# Designing a minibinder for a bacterial DUF488 protein

The target is a bacterial DUF488 domain-containing protein: MPVAIKRVYEDARDKDGVRILVDRVWPRGMSKEKAKLDHWMKEVGPSNELRKWFGHDPDKYDDFKKKYKEELKSGTQHKELEKLKQITKEHDKNITLLFSAKDEKYNQAQVLKEILDQQQ

The starting design is a minibinder of 81 residues: QSFYESLSPEDQRIINIIDEAFKLAGLSTADFPEEVLRVIRAFKAGGPEALVADLARRYGYEKEDQELILEGLREAERAHQ

The predicted pose of the binder on its target:
């Protein structure tokens, strides 16, 4: 069962399972009441430097994925990734990663989904 | 007529600056009319500093992120002059 992903601005549904926001910064225009988050894991996201460099540019996405996966090997981002992996296992992958980016393909949440879908 | 096209020329310029600033900071933009009008209003009230202060109060932005957004706003303002 692959981990689900959707924009935080879409309506929350019971089928979403555990709802986890992976944006570093709170999404503009979203209230905590509408978001209905189970977790906000802002520290798992890419560093400010990497995020600024990427600038949501699809042409940079392949390099962005490599750089972000490298960041996830150490420090606070690693600790948060391991926590995210544990939550995913505890709920049999019945989770939804939430993000605010308009580009639903070329974003950090897709990198996390790839990692979670590959774990045993 | 799209919501953006319904904005005055001044308001269109302001939201273009704000959206570019968020993109320069590596952050997502929002197109919801209520939020767009809110950020335009804050920018008109006191420029980049007032907008960043409003965002920090409303959304809990940390100092590092506030500084990135402010830097982006100043850069985007120069580009739109």
């Amino acid at each position: 069962m692959p981990v689900a992903i959707k924009r935080v601005y879409e309506d929350a549904r019971d089928k979403d399972g555990v709802r986890i926001l992976v944006d570093r910064v709170w999404p503009r225009g979203m209230s905590k009441e509408k978001a209905k988050l189970d977790h906000w894991m802002k520290e798992v996201g890419p560093s400010n430097e990497l995020r600024k460099w990427f600038g949501h540019d699809p042409d940079k996405y392949d390099d962005f994925k490599k750089k972000y996966k490298e960041e996830l090997k150490s420090g606070t981002q690693h600790k948060e990734l391991e926590k995210l992996k544990q939550i995913t296992k505890e709920h049999d992958k019945n989770i939804t990663l939430l993000f605010s980016a308009k580009d639903e393909k070329y974003n950090q949440a897709q990198v996390l989904k790839e990692i979670l879908d590959q774990q045993q | 007529q799209s919501f953006y096209e319904s904005l005055s020329p001044e308001d269109q310029r302001i939201i273009n600056i704000i959206d570019e600033a968020f993109k320069l900071a590596g952050l997502s933009t929002a197109d919801f009319p209520e939020e767009v009008l809110r950020v335009i209003r804050a920018f008109k009230a006191g420029g980049p500093e007032a907008l960043v202060a409003d965002l920090a109060r409303r959304y809990g932005y940390e100092k590092e992120d506030q500084e990135l957004i402010l830097e982006g706003l100043r850069e985007a303002e120069r580009a739109h002059q």

Much of the site lies on target loops. One carries the hydrophobic V25 and W26, followed by P27, the positively charged R28, G29 and M30. Other loops supply Y9, G55, H56, S100, A101 and K102, while target helices add K42, N48, R51 and K52.

All structures and binding outcomes here are computed predictions, with no experimental measurement behind them. Each candidate makes a substitution in the running best, initially the starting design, and is compared with it.

## D31→F

Which way does binding move with D31→F? Predicted binding falls sharply, so D31 stays. This aspartate in a binder loop forms a salt bridge with target K102, which phenylalanine cannot do. Losing that charge pair may be the cause, but the candidate cannot be placed reliably on the target, so its new contacts are unknown.

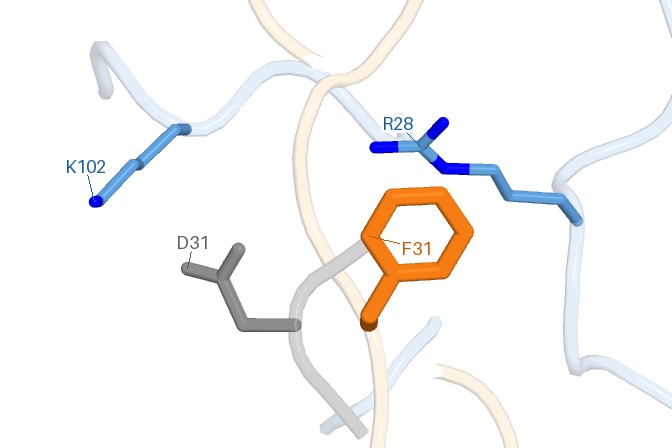
D31→F is shown with target R28 and K102, with the old side chain in gray, the new one in orange and target residues in blue. These views use one predicted model apiece and draw its polar contacts as dashes; the discussion ignores those that don't recur across predictions.

## Y59→E

Does Y59→E enhance binding? No, it reduces predicted binding and is set aside. In the binder's fourth helix, Y59 rests against target W26 and R28 and hydrogen-bonds to the backbone of G29. Glutamate keeps the W26 and G29 contacts but loses R28, as does binder A30, and binder D65 loses its salt bridge to target R24. The broad aromatic ring probably provides packing that glutamate cannot match.

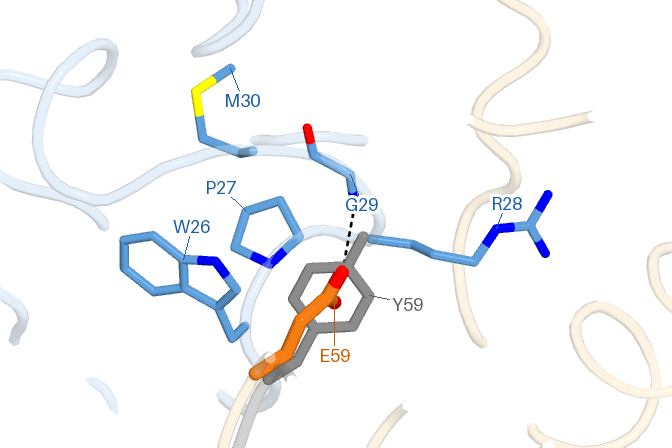
Y59→E is shown beside target W26, P27, R28, G29 and M30.

## S28→P

Does S28→P weaken or strengthen binding? It strengthens predicted binding, and this candidate becomes the running best. The binder's loop serine touches target S100 and hydrogen-bonds to it and to the backbone of A101. Proline gives up those bonds and nestles against the same residues, while binder T29 loses its hydrogen bond to target K102. A better fit may outweigh the lost bonds, since exposed polar groups can also be satisfied by water.

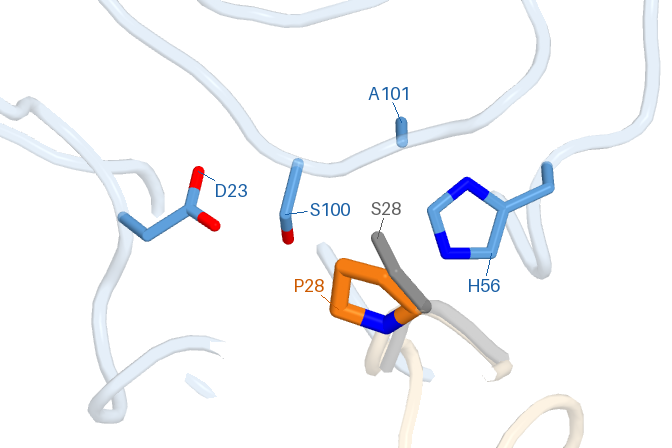
S28→P appears with target D23, H56, S100 and A101.

## A30→Y

In which direction does A30→Y shift binding? Modelled binding deteriorates, and alanine is retained. Binder A30 lies in a loop against target R28, and tyrosine extends that contact to target Y9 and G29. Elsewhere, the backbone of binder G26 gains a hydrogen bond to target H56, but binder D65 and L68 lose their packing against target R24 and K52, respectively. The larger ring may make room for itself by shifting the rest of the interface.

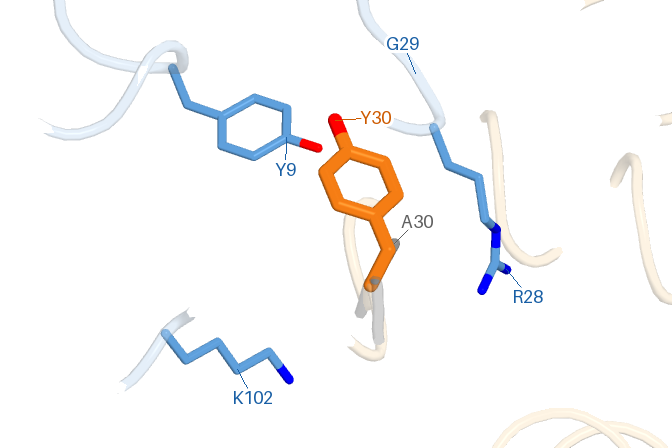
A30→Y is drawn with target Y9, R28, G29 and K102.

## F32→H

Is binding enhanced by F32→H? No, predicted binding is about the same, and the running best stands. In that design, the loop residue F32 only grazes target R28. Histidine settles against target Y9, binder T29 regains its bond to target K102, and binder L55 meets target R28. These added contacts bring no evident benefit.

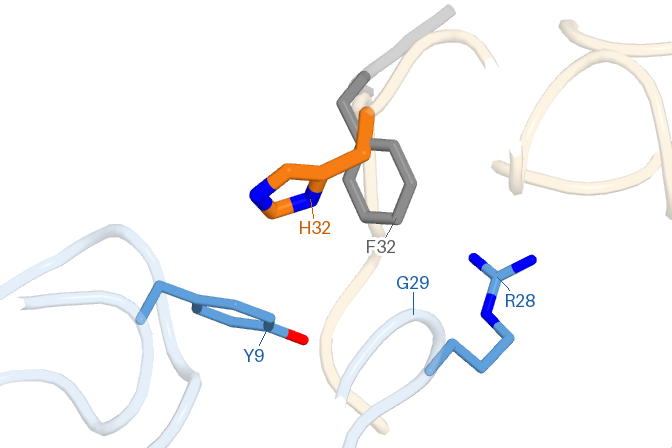
F32→H is shown near target Y9, R28 and G29.

## D65→I

Does D65→I make binding weaker or stronger? Binding is predicted to be stronger, so I65 joins P28 in the running best. In the binder's fifth helix, aspartate lies against target R24 and V25 and forms salt bridges with R24 and R51. Isoleucine keeps only the V25 contact, and binder E62 and E64 also lose their salt bridges to target R24.

In exchange, the backbone of binder A25 bonds to target R51, binder P28 reaches target H56, and binder T29 bonds to target K102. Isoleucine is plausibly a better neighbor for valine, because shielding a charged group from water has a cost that salt bridges do not always repay.

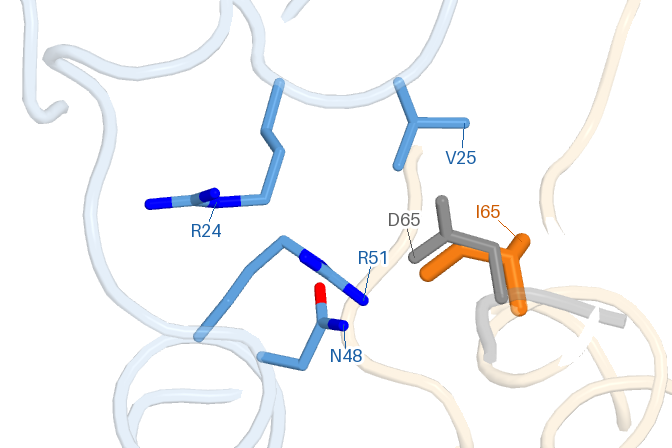
D65→I appears with target R24, V25, N48 and R51.

## Q1→H

Does binding move up or down with Q1→H? The prediction shows no real movement, and Q1 stays. Neither glutamine nor histidine makes a lasting contact with the target from the binder's N-terminus, which probably explains the indifference. The bond between binder A25 and target R51 disappears without apparent cost.

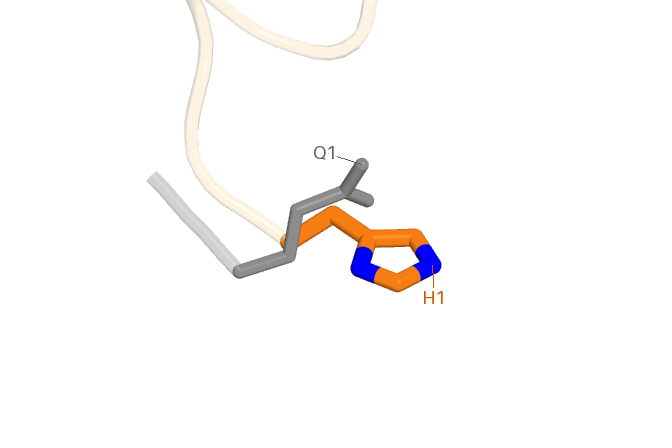
Q1→H is shown with no target residue near enough to draw.

## F32→D

Does F32→D improve binding? No, computed binding is essentially unaltered, and F32 is kept. The binder's phenylalanine now leans on target Y9, whereas aspartate finds no stable partner. Binder E35 and L55 pick up contacts with target G29 and R28, respectively. Together with the histidine candidate, this suggests that the interface depends little on the side chain at binder position 32.

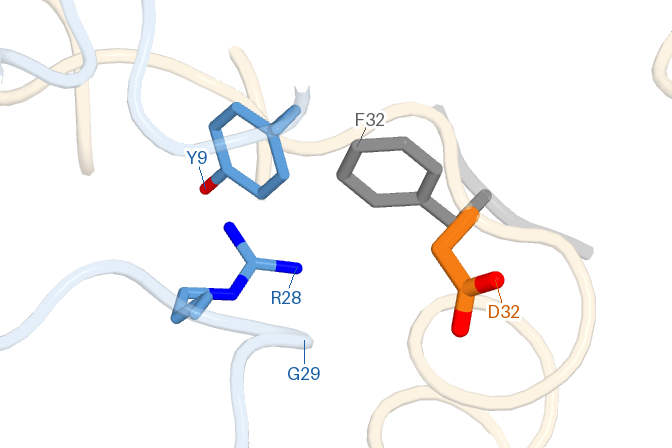
F32→D is drawn beside target Y9, R28 and G29.

## V39→E

Does V39→E weaken or strengthen binding? It does neither in the prediction, so the running best is unchanged. Valine in the binder's third helix just brushes target R28, and glutamate forms a salt bridge with it. However, binder E35 loses its own bridge to that arginine, and binder A30 loses its packing there. The new charge pair seems simply to replace an existing one.

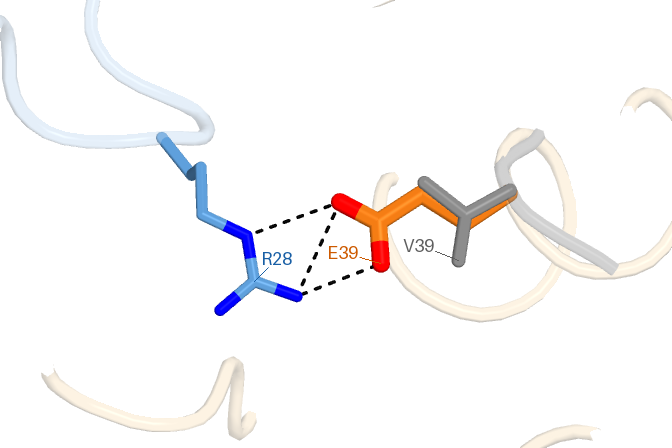
V39→E is shown with target R28.

## L27→N

Which way does L27→N take binding? Predicted binding drops steeply, and the candidate is discarded. From its binder loop, L27 presses against target V25 and R51, while the shorter, polar asparagine retains only V25. The salt bridge to target R28 also passes from binder E35 to D19. Leucine likely suits this spot because valine and the hydrocarbon stem of arginine offer a nonpolar surface.

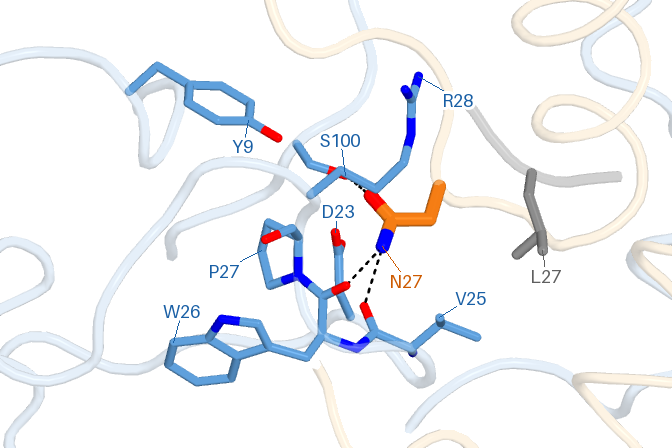
L27→N appears among target residues including V25, W26, P27 and R28.

## E35→P

Does E35→P enhance binding? No, it greatly reduces modelled binding, so E35 stays. This glutamate in the binder's third helix lies along target R28 and pairs with its charge. Proline touches target G29 instead, and binder A30 also loses contact with the arginine. A new salt bridge from binder D19 to target R28 does not rescue the candidate. Proline lacks a backbone NH and may also disturb the helix, so the loss cannot be assigned to charge alone.

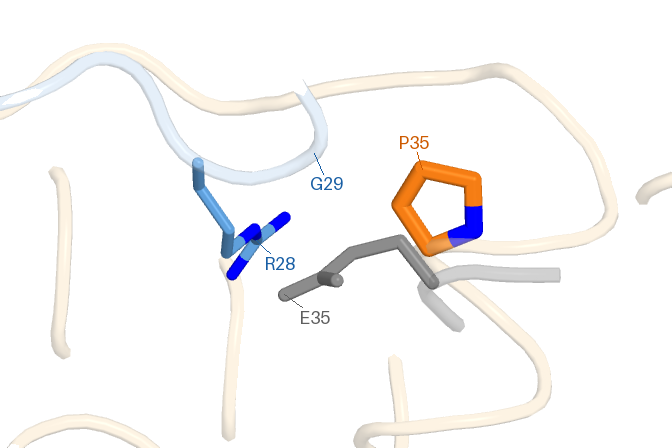
E35→P is drawn with target R28 and G29.

## L27→H

Is binding weaker or stronger with L27→H? It is predicted to be much weaker, and leucine remains. Like asparagine, histidine at this loop position keeps target V25 but loses R51. The contacts from binder A25 to target R51 and from binder P28 to target H56 go as well. Since polar replacements of different sizes fare poorly, leucine's shape and hydrophobicity probably matter.

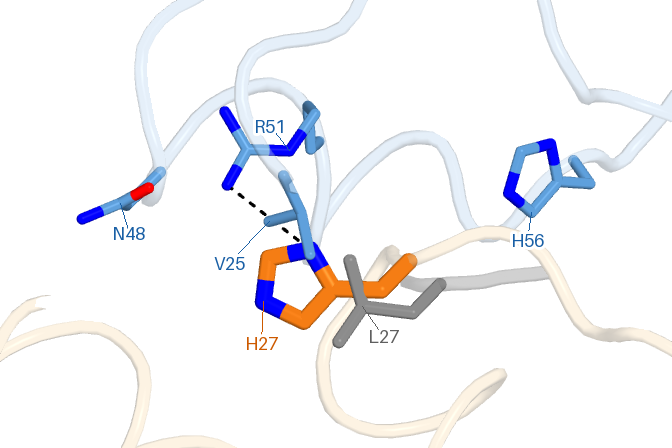
L27→H is shown with target V25, N48, R51 and H56.

## F22→E

In which direction does F22→E move binding? Computed binding deteriorates greatly, so F22 is retained. In the binder's second helix, its ring lies against target R28. Glutamate still touches that arginine and adds a salt bridge, although binder A25 and P28 lose their contacts with target R51 and H56, respectively. Aromatic rings can interact favorably with arginine's flat, charged end, and this one may also support the binder's fold. An opposite charge appears to be a poor substitute.

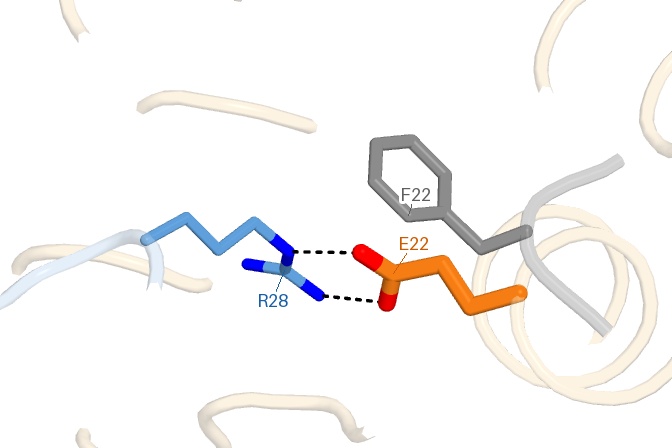
F22→E appears next to target R28.

## P28→N

Does P28→N enhance binding? No, predicted binding is about level, and proline stays in the binder loop. Proline sits against target H56, S100 and A101, whereas asparagine hydrogen-bonds to H56 and S100. Proline's rigidity therefore seems dispensable in this design, and either close packing or suitably placed polar bonds may serve this patch.

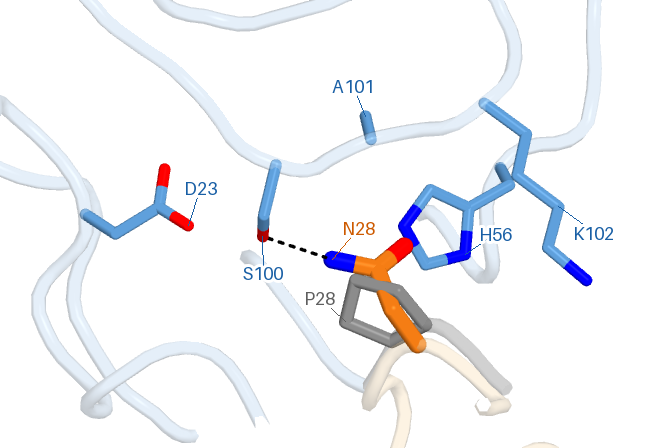
P28→N is drawn with target D23, H56, S100, A101 and K102.

## Y59→E alongside P28 and I65

Does Y59→E weaken or strengthen binding now that the binder carries P28 and I65? It weakens predicted binding severely and is again set aside. Glutamate preserves tyrosine's hydrogen bond to the backbone of target G29, but this time keeps R28 and loses W26. Binder Y61 also loses its packing against target W26. In neither setting does glutamate span the tryptophan and the arginine as tyrosine does, which may explain the losses.

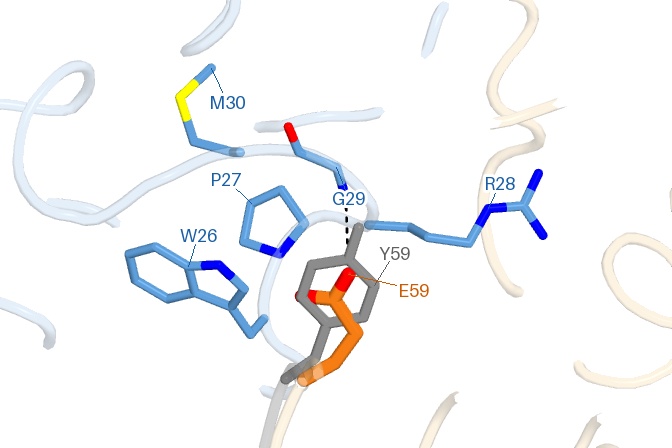
Y59→E is shown with the target stretch from W26 to M30.

## K23→L

Which way does binding go with K23→L? Predicted binding improves, and L23 enters the running best. Lysine in the binder's second helix has no persistent target contact, and leucine only skims target H56. With no other contact changing, the interface does little to explain the gain. Leucine might stabilize the helix, or removing a positive charge might help near a site rich in arginine and lysine.

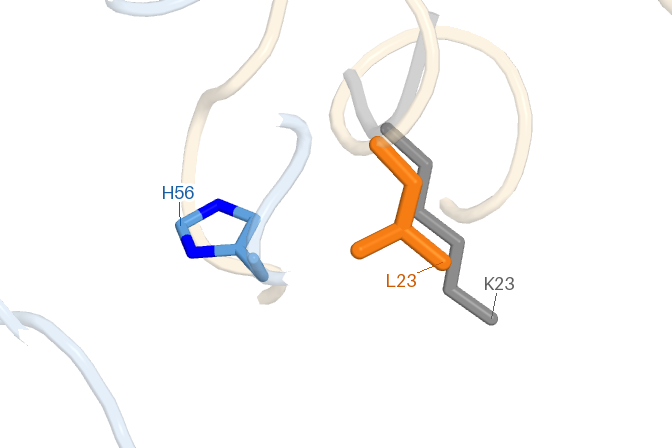
K23→L appears with target H56.

## Y59→F

Does Y59→F enhance binding? No, modelled binding is far weaker, and tyrosine stays. Phenylalanine still lies against target W26 and R28 and also touches G29, but without a hydroxyl it cannot hydrogen-bond to the G29 backbone. Binder P28 loses target H56, and binder D19 replaces E35 in the salt bridge to target R28. Glutamate keeps the hydrogen bond without the ring, and phenylalanine keeps the ring without the bond, so this position appears to need both.

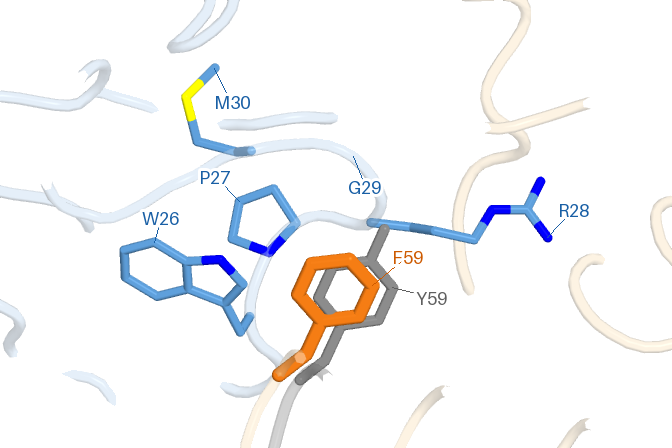
Y59→F is drawn beside target W26, P27, R28, G29 and M30.

## The resulting design

The best design overall carries K23→L, S28→P and D65→I, and is predicted to bind far better than the starting design, with a confidently modelled interface.

Its sequence is: QSFYESLSPEDQRIINIIDEAFLLAGLPTADFPEEVLRVIRAFKAGGPEALVADLARRYGYEKEIQELILEGLREAERAHQ

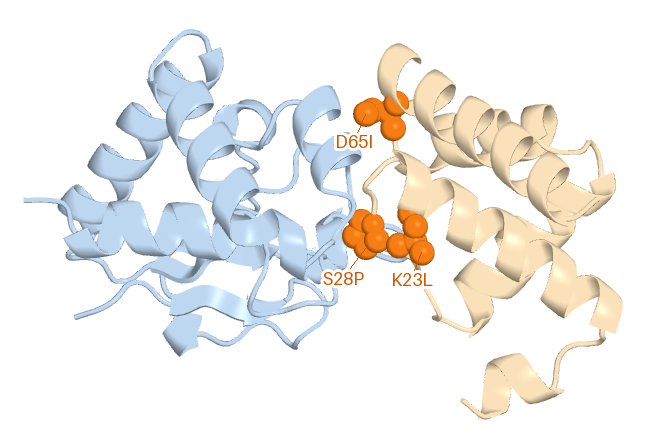
The whole final complex shows the target in pale blue and the binder in pale orange, with the side chains changed by K23→L, S28→P and D65→I as orange spheres.

## What this target wants from a binder

The predictions favor a binder that packs closely around the target loop from V25 to G29. Target R28 is surrounded by the binder's aromatic F22, small A30, acidic E35 and the ring of Y59. That tyrosine also covers target W26 and bonds to the G29 backbone. Target V25 is met by the binder's hydrophobic L27 and I65, and by Y61, which no candidate tests.

Toward target H56 and S100, the predictions favor proline over serine at binder position 28, with asparagine about as good as proline, and leucine over lysine at position 23. They also favor keeping binder D31, although it makes no steady contact in the final model. Binder positions 1, 32 and 39 tolerate the substitutions tried but gain nothing from them.

The changes to avoid, according to the predictions, are polar residues at binder position 27, a bulky ring at 30 or 31, proline at 35, and loss of either the ring or the hydroxyl at 59. Although the site is rich in positive charge, predicted binding is better with aromatic side chains than with glutamate at binder positions 22 and 59, and better with isoleucine than with aspartate at 65.